Recognition of a helical LYR protein surface by a nanobody

The binding site on LYR motif-containing protein 5A from leotiomyceta posed a problem of mixed chemistry. Its helices and an adjoining loop presented aliphatic and aromatic side chains among charged ones, so a binder had to cover nonpolar surface while accommodating groups that are costly to remove from water.

Target sequence: MSSSTSLRHQVIRIYKELLYLGREYPLGYDYFRPRLHKAFSSKANLTSETEIKKGIESAEYVKKEIEALYYLKRYRALKQRYSTPQ

Starting nanobody (VHH) sequence: EVQLVESGGGLVQPGRSLTLSCAASGFTISGIIMGWYRQAPGKQRELVAAIVYDSTDYADSVKGRFTISRDNAKNSIYLQMNSLRPEDTALYYCAAIDISRLEAYWGQGTQVTVSS

A model of the two together, with the target as the first chain:
Amino acid sequence: MSSSTSLRHQVIRIYKELLYLGREYPLGYDYFRPRLHKAFSSKANLTSETEIKKGIESAEYVKKEIEALYYLKRYRALKQRYSTPQ
Amino acid sequence: EVQLVESGGGLVQPGRSLTLSCAASGFTISGIIMGWYRQAPGKQRELVAAIVYDSTDYADSVKGRFTISRDNAKNSIYLQMNSLRPEDTALYYCAAIDISRLEAYWGQGTQVTVSS
């Protein structure tokens, strides 16, 4: 079923944004990248649009929390094209 | 399964101190980024303190007055709030980020009211 082409684009977009954001994660990229990959891989079997949307919302929320952390740590990387500082 | 339970809020006079506690269950807090947010009525939620291993960070508005700490044995974090001001009045939330599940965990919050 390909009626969710927009949702797949959103999944790919948020995955790439999180990969980029994770390069400055305080625990290190070697911590961040495999865990992010595991999280997306474990959700790869979702076929319900409702569950996919919930996954995207959760990922967006995690992104916002990481951005808040970077702002607290005064990392101006949050001004990059993937995110907007508060 | 995963729970964060905040406690220690209350009504205090300006200039006094409070200690907030956040007990975690369903995961081990060591090696996890945790923090305290607050939200005052009509305001956006803000991250005021964060802790990663030995490293701590604070919002400018609380730096020098608030101290975040961790006790791995009790699986808990704390926020020591000194020299409290009326503008510190807010609902305070404990939060954790779990990258492997792509989840942000939150407690229900504990109210801090600073009023004379």
């Amino acid at each position: 079923m390909s009626s969710s082409t927009s949702l797949r684009h959103q999944v790919i977009r948020i995955y790439k944004e999180l990969l980029y954001l994770g390069r400055e994660y305080p625990l290190g990229y070697d911590y961040f990248r495999p865990r992010l990959h595991k999280a997306f891989s474990s959700k790869a079997n979702l076929t319900s649009e409702t569950e996919i949307k919930k996954g995207i919302e959760s990922a967006e929320y995690v992104k916002k929390e990481i951005e808040a952390l970077y702002y607290l740590k005064r990392y101006r990387a949050l001004k990059q094209r993937y995110s907007t500082p508060q | 399964e995963v729970q964060l339970v905040e406690s220690g809020g209350g009504l205090v006079q300006p200039g006094r101190s409070l200690t907030l506690s956040c007990a975690a269950s369903g995961f081990t807090i060591s090696g996890i980024i945790m923090g305290w947010y607050r939200q005052a009525p009509g305001k956006q939620r803000e991250l005021v303190a964060a802790i990663v291993y030995d490293s701590t960070d604070y919002a400018d508005s609380v730096k020098g007055r608030f101290t975040i700490s961790r006790d791995n044995a009790k699986n808990s974090i704390y926020l020591q709030m000194n020299s409290l001001r009326p503008e510190d009045t807010a609902l305070y939330y404990c939060a954790a980020i779990d990258i492997s599940r792509l989840e942000a965990y939150w407690g229900q919050g504990t109210q801090v009211t600073v009023s004379s």

Residues are numbered sequentially along each chain, without an antibody numbering scheme. All structures and binding effects were computed rather than measured.

1. Ser100Met, in the binder's CDR3, greatly reduced predicted binding. The serine had rested against target Arg35, whereas the methionine variant could not be placed reliably on the target. A long, nonpolar side chain may have fitted poorly beside this charged residue. The starting design remained the running best.

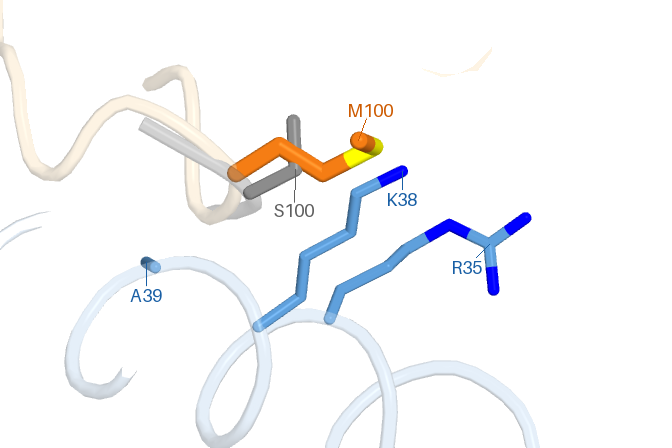
Ser100Met near target Arg35, Lys38 and Ala39, with the old side chain in gray, the new one in orange and target residues in blue. The close-ups each come from a single predicted structure, whose polar contacts are dashed; some don't hold up in repeat predictions, and the text doesn't count them.

2. Tyr58Arg, in CDR2, left predicted binding essentially unchanged. The tyrosine had only grazed target Leu72, and the arginine grazed Leu72 and Arg76. The position seemed too peripheral for the added charge to matter, and the replacement was not kept.

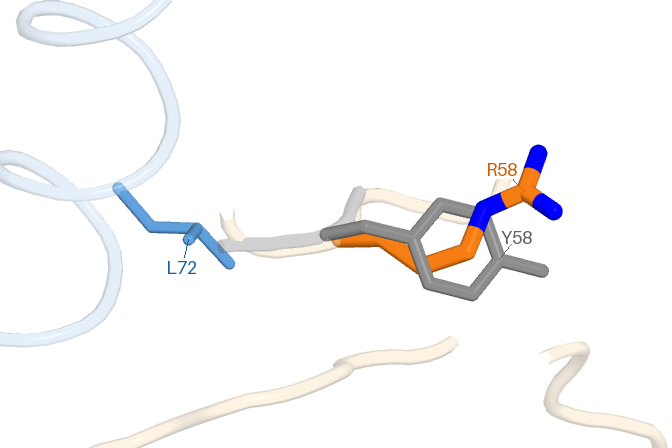
Tyr58Arg beside target Leu72.

3. With Ala104Phe, in CDR3, the modelled interaction was about as strong as before. Alanine had made faint contact with target Tyr61, Val62 and Glu65. The phenyl ring lay against Glu65, but binder Trp106 lost its own packing there, so one contact may simply have displaced another. Alanine stayed.

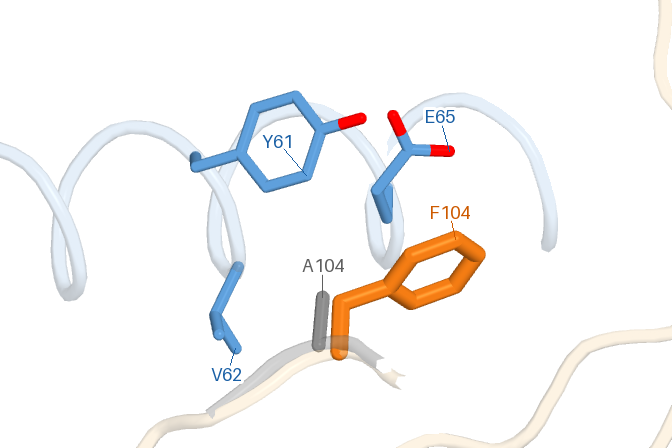
Ala104Phe with target Tyr61, Val62 and Glu65.

4. Gly31Asp, in CDR1, was not expected to alter affinity appreciably. Glycine had lightly touched target Leu27 and Tyr31, while aspartate made a backbone hydrogen bond to Tyr31 and a salt bridge with target Arg35. The cost of desolvating the carboxylate may have offset these gains, and glycine was retained.

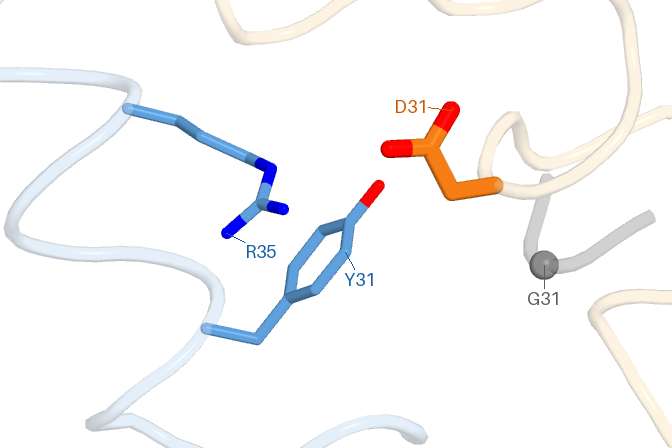
Gly31Asp with target Tyr31 and Arg35.

5. Ile33Phe, in CDR1, was predicted to stabilize the complex. Isoleucine had covered the target loop at Tyr25, Pro26 and Leu27, along with helical Leu69. Phenylalanine kept Leu69 and exchanged the loop for Glu65. Elsewhere, binder Val52 gained packing against target Tyr25, binder Ile97 reached target Val62, and binder Ser55 formed a hydrogen bond to target Lys73. The broad ring probably seated the binder better against the helix, and this design became the running best.

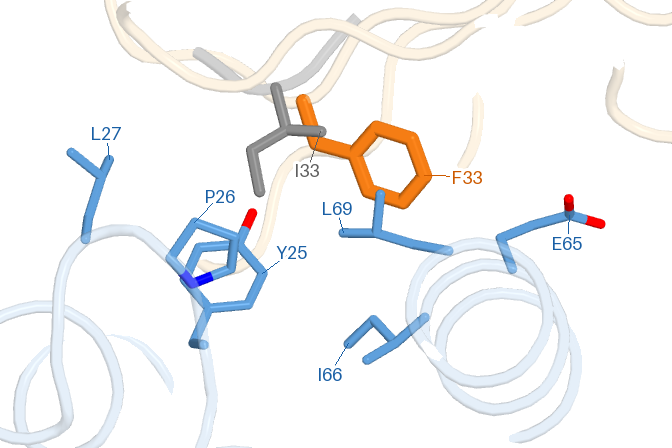
Ile33Phe among target Tyr25, Pro26, Leu27, Glu65, Ile66 and Leu69.

6. Ser100Asp made no clear difference to predicted binding. Aspartate preserved serine's packing against target Arg35 and added a salt bridge to it, while binder Val52 lost its packing with target Tyr25. Together with the first step, this suggested that a short polar side chain sufficed, whether charged or neutral. Serine was kept.

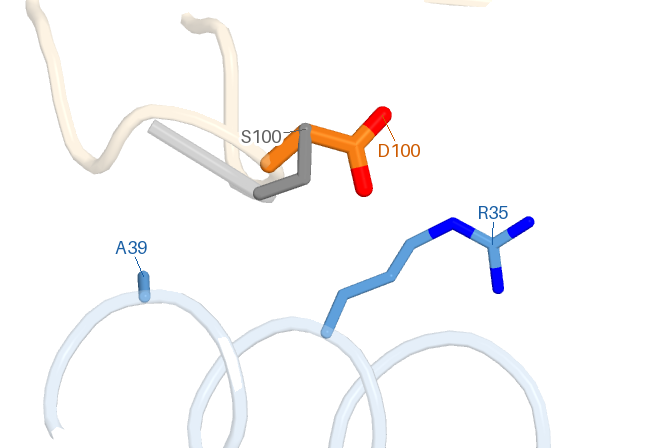
Ser100Asp near target Arg35 and Ala39.

7. When Val52Thr and Tyr53Phe were made together in CDR2, the modelled interface deteriorated sharply. Valine had contacted target Tyr25, Pro26, Leu27 and Leu69, but threonine held only Pro26. Either ring at position 53 lay against target Leu27. Binder Phe33 also lost its packing with target Glu65, and binder Ser55 its bond to Lys73. A hydroxyl introduced into a nonpolar patch was a plausible cause, although neither replacement was tested alone. Both were discarded.

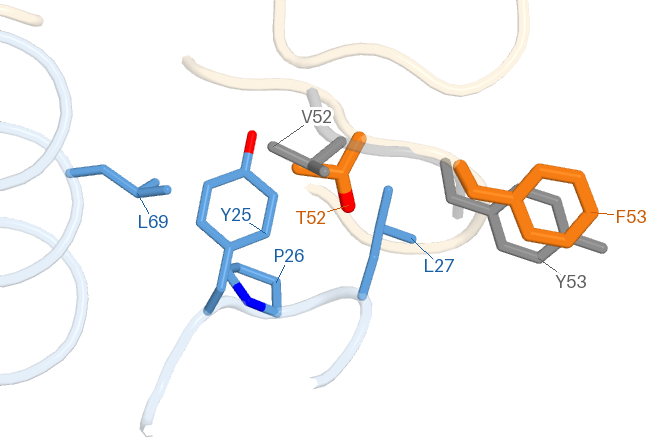
Val52Thr and Tyr53Phe with target Tyr25, Pro26, Leu27 and Leu69.

8. Ala104Ser was expected to enhance affinity. Alanine had merely brushed target Val62, whereas serine formed a hydrogen bond to target Glu65, and binder Tyr37 gave up its bond and packing with that glutamate. Binder Leu47 gained contact with target Leu69, and the backbones of binder Ser100 and target Ala39 became hydrogen-bonded. A small donor apparently suited the carboxylate without crowding it. Ser104 joined Phe33 in the running best.

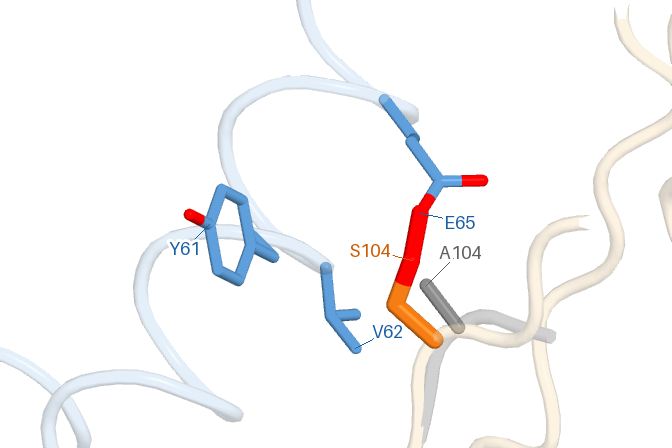
Ala104Ser with target Tyr61, Val62 and Glu65.

9. After Thr56Ile, in CDR2, predicted binding was much the same. Threonine had scarcely reached target Arg76, and isoleucine found no lasting partner, so its extra nonpolar surface presumably went unused. Contacts regained by binder Val52 and Ser55 brought no evident benefit, and threonine stayed.

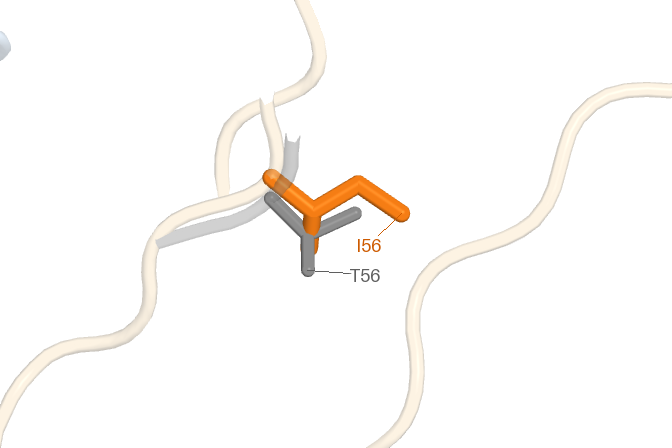
Thr56Ile, with no target residue close enough to be drawn.

10. Gly31Asp, now made alongside Phe33 and Ser104, left the modelled interaction about level. A glancing contact with target Leu27 gave way to a backbone hydrogen bond to target Tyr31, this time without the salt bridge. The carboxylate thus had no charged partner, and the replacement was not adopted.

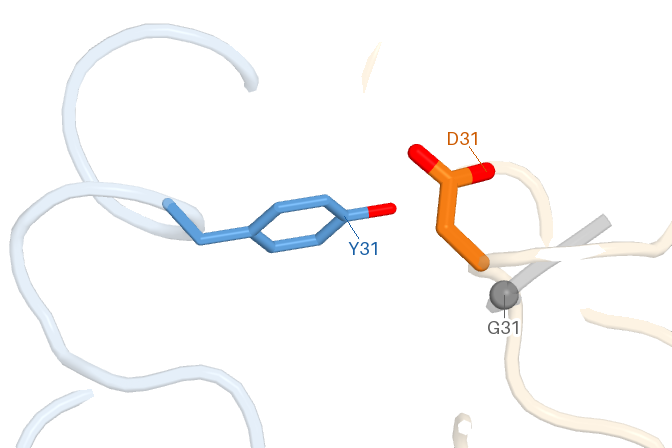
Gly31Asp beside target Tyr31.

11. Ile99Leu and Ser104Leu, combined in CDR3, were predicted to destabilize the complex severely. Ile99 had nestled among target Tyr25, Phe32, Arg35 and Leu36; leucine kept the first two and gained Tyr31, but lost Arg35 and Leu36. Leu104 lay against target Tyr61 and Glu65 and could not supply serine's hydrogen bond. Although binder Tyr37 bonded to Glu65 again, binder Phe33 and Ile97 lost their packing there, and the salt bridge from binder Asp57 to target Arg76 broke. Altered branching, the missing hydroxyl or both could have been responsible. Bulk at position 104 was an insufficient explanation, since phenylalanine had been tolerated earlier. The pair was rejected.

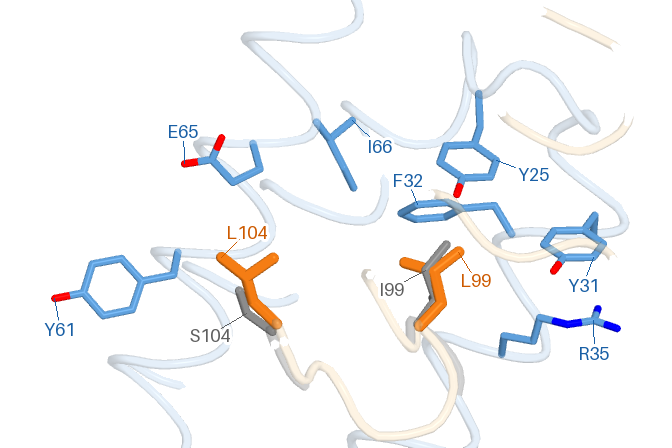
Ile99Leu and Ser104Leu with target Tyr25, Tyr31, Phe32, Arg35, Tyr61 and Glu65.

12. Tyr53Leu had little effect on expected affinity. Leucine rested against target Leu27 just as tyrosine had, which suggested that neither the aromatic ring nor its hydroxyl was needed. The running best stood.

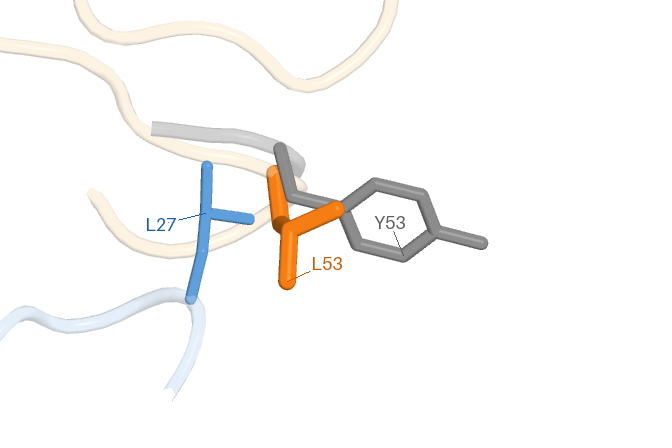
Tyr53Leu beside target Leu27.

13. With Leu102Ala, in CDR3, predicted binding was essentially unchanged. Leucine had contacted target Leu18, Ala39, Phe40, Ala59 and Val62. Alanine retained only Phe40 and the backbone hydrogen bond to target Ser58, while binder Arg101 gained a backbone hydrogen bond to target Lys43. The contacts did not readily explain why so much packing was dispensable. Leucine was retained.

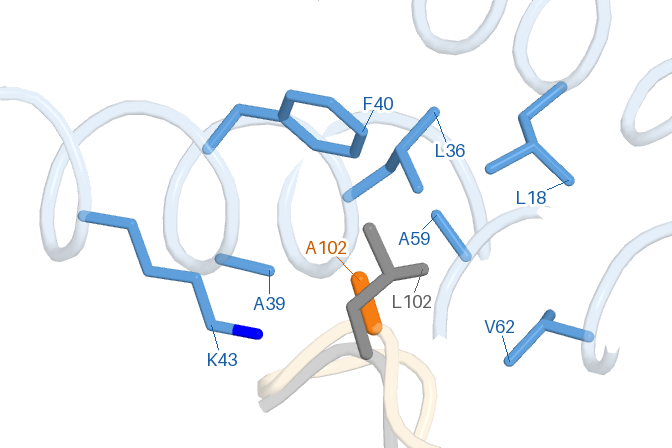
Leu102Ala among target Leu18, Leu36, Ala39, Phe40, Lys43, Ala59 and Val62.

14. With Tyr53Gly in CDR2 and Ile97Val in CDR3, the modelled interaction got stronger. Glycine gave up most of tyrosine's contact with target Leu27, and valine preserved isoleucine's packing against target Val62 and Glu65. Binder Val52 gained target Tyr25 and Leu69, and binder Ser55 bonded to target Lys73, although the contacts acquired by binder Leu47 and Ser100 in step 8 were lost. The smaller residues may have let CDR2 settle more closely, but their contributions could not be separated. Both entered the running best.

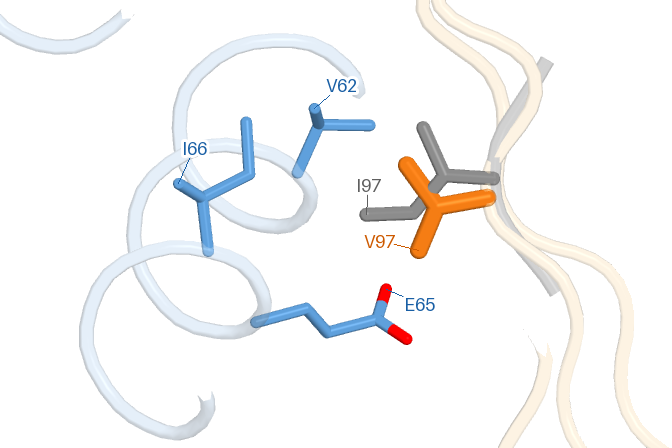
Ile97Val with target Val62, Glu65 and Ile66.

15. Gly31Asp, made on this running best, was predicted neither to stabilize nor to destabilize the complex noticeably. Glycine already made the backbone hydrogen bond to target Tyr31. Aspartate added packing against that residue, while binder Asp60 lost its hydrogen bond to target Tyr75. The side chain seemed to offer no net gain, and glycine stayed.

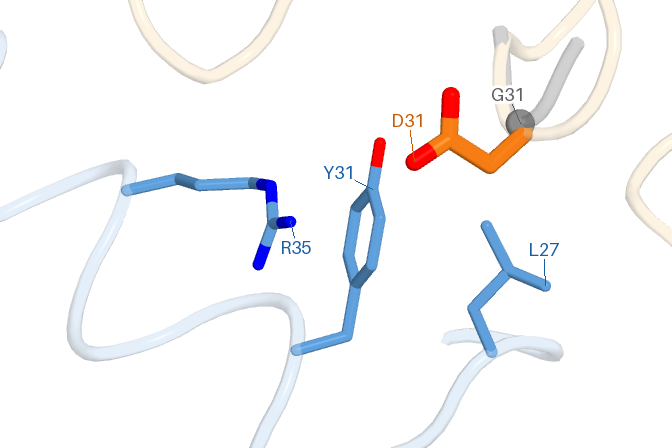
Gly31Asp with target Leu27, Tyr31 and Arg35.

16. Tyr58Phe left predicted binding about the same. Both rings only skimmed target Leu72, so the hydroxyl appeared to contribute little at the interface. Tyrosine was kept.

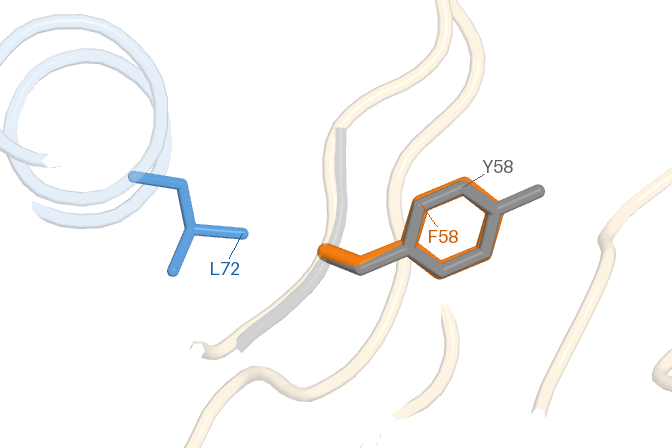
Tyr58Phe beside target Leu72.

The best design overall came from step 14 and carried Ile33Phe, Tyr53Gly, Ile97Val and Ala104Ser. Its predicted binding was greatly improved over the start, and its interface was modelled with confidence.

Final sequence: EVQLVESGGGLVQPGRSLTLSCAASGFTISGIFMGWYRQAPGKQRELVAAIVGDSTDYADSVKGRFTISRDNAKNSIYLQMNSLRPEDTALYYCAAVDISRLESYWGQGTQVTVSS

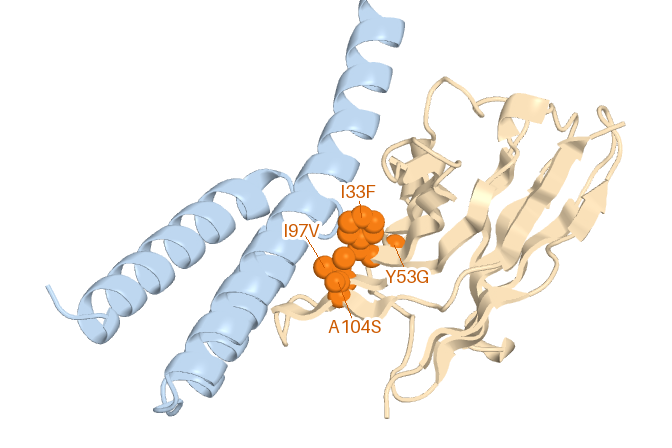
The whole final complex, with the target in pale blue, the binder in pale orange and the side chains that differ from the start as orange spheres.

For this target, the predictions favored a closely fitted nonpolar core. In the binder, this meant an aromatic ring at position 33 against target Glu65 and Leu69, Val52 over the target's Tyr25 to Leu27 loop, and Ile99 against target Phe32 and Leu36. They also favored a small hydrogen-bond donor at 104 facing Glu65, a short polar residue at 100 beside target Arg35, and the smaller Gly53 and Val97 taken as a pair. Binder Leu47, Leu102 and Trp106 supplied further packing, although alanine served about as well at 102. Binder Ser55, Asp57 and Asp60, which were never varied, met the target's basic Lys73, Arg76 and Lys79.

The predictions disfavored methionine at 100, Val52Thr with Tyr53Phe, and Ile99Leu with Ser104Leu. Extra salt bridges to target Arg35 and replacements at the binder's peripheral positions 56 and 58 brought no predicted gain.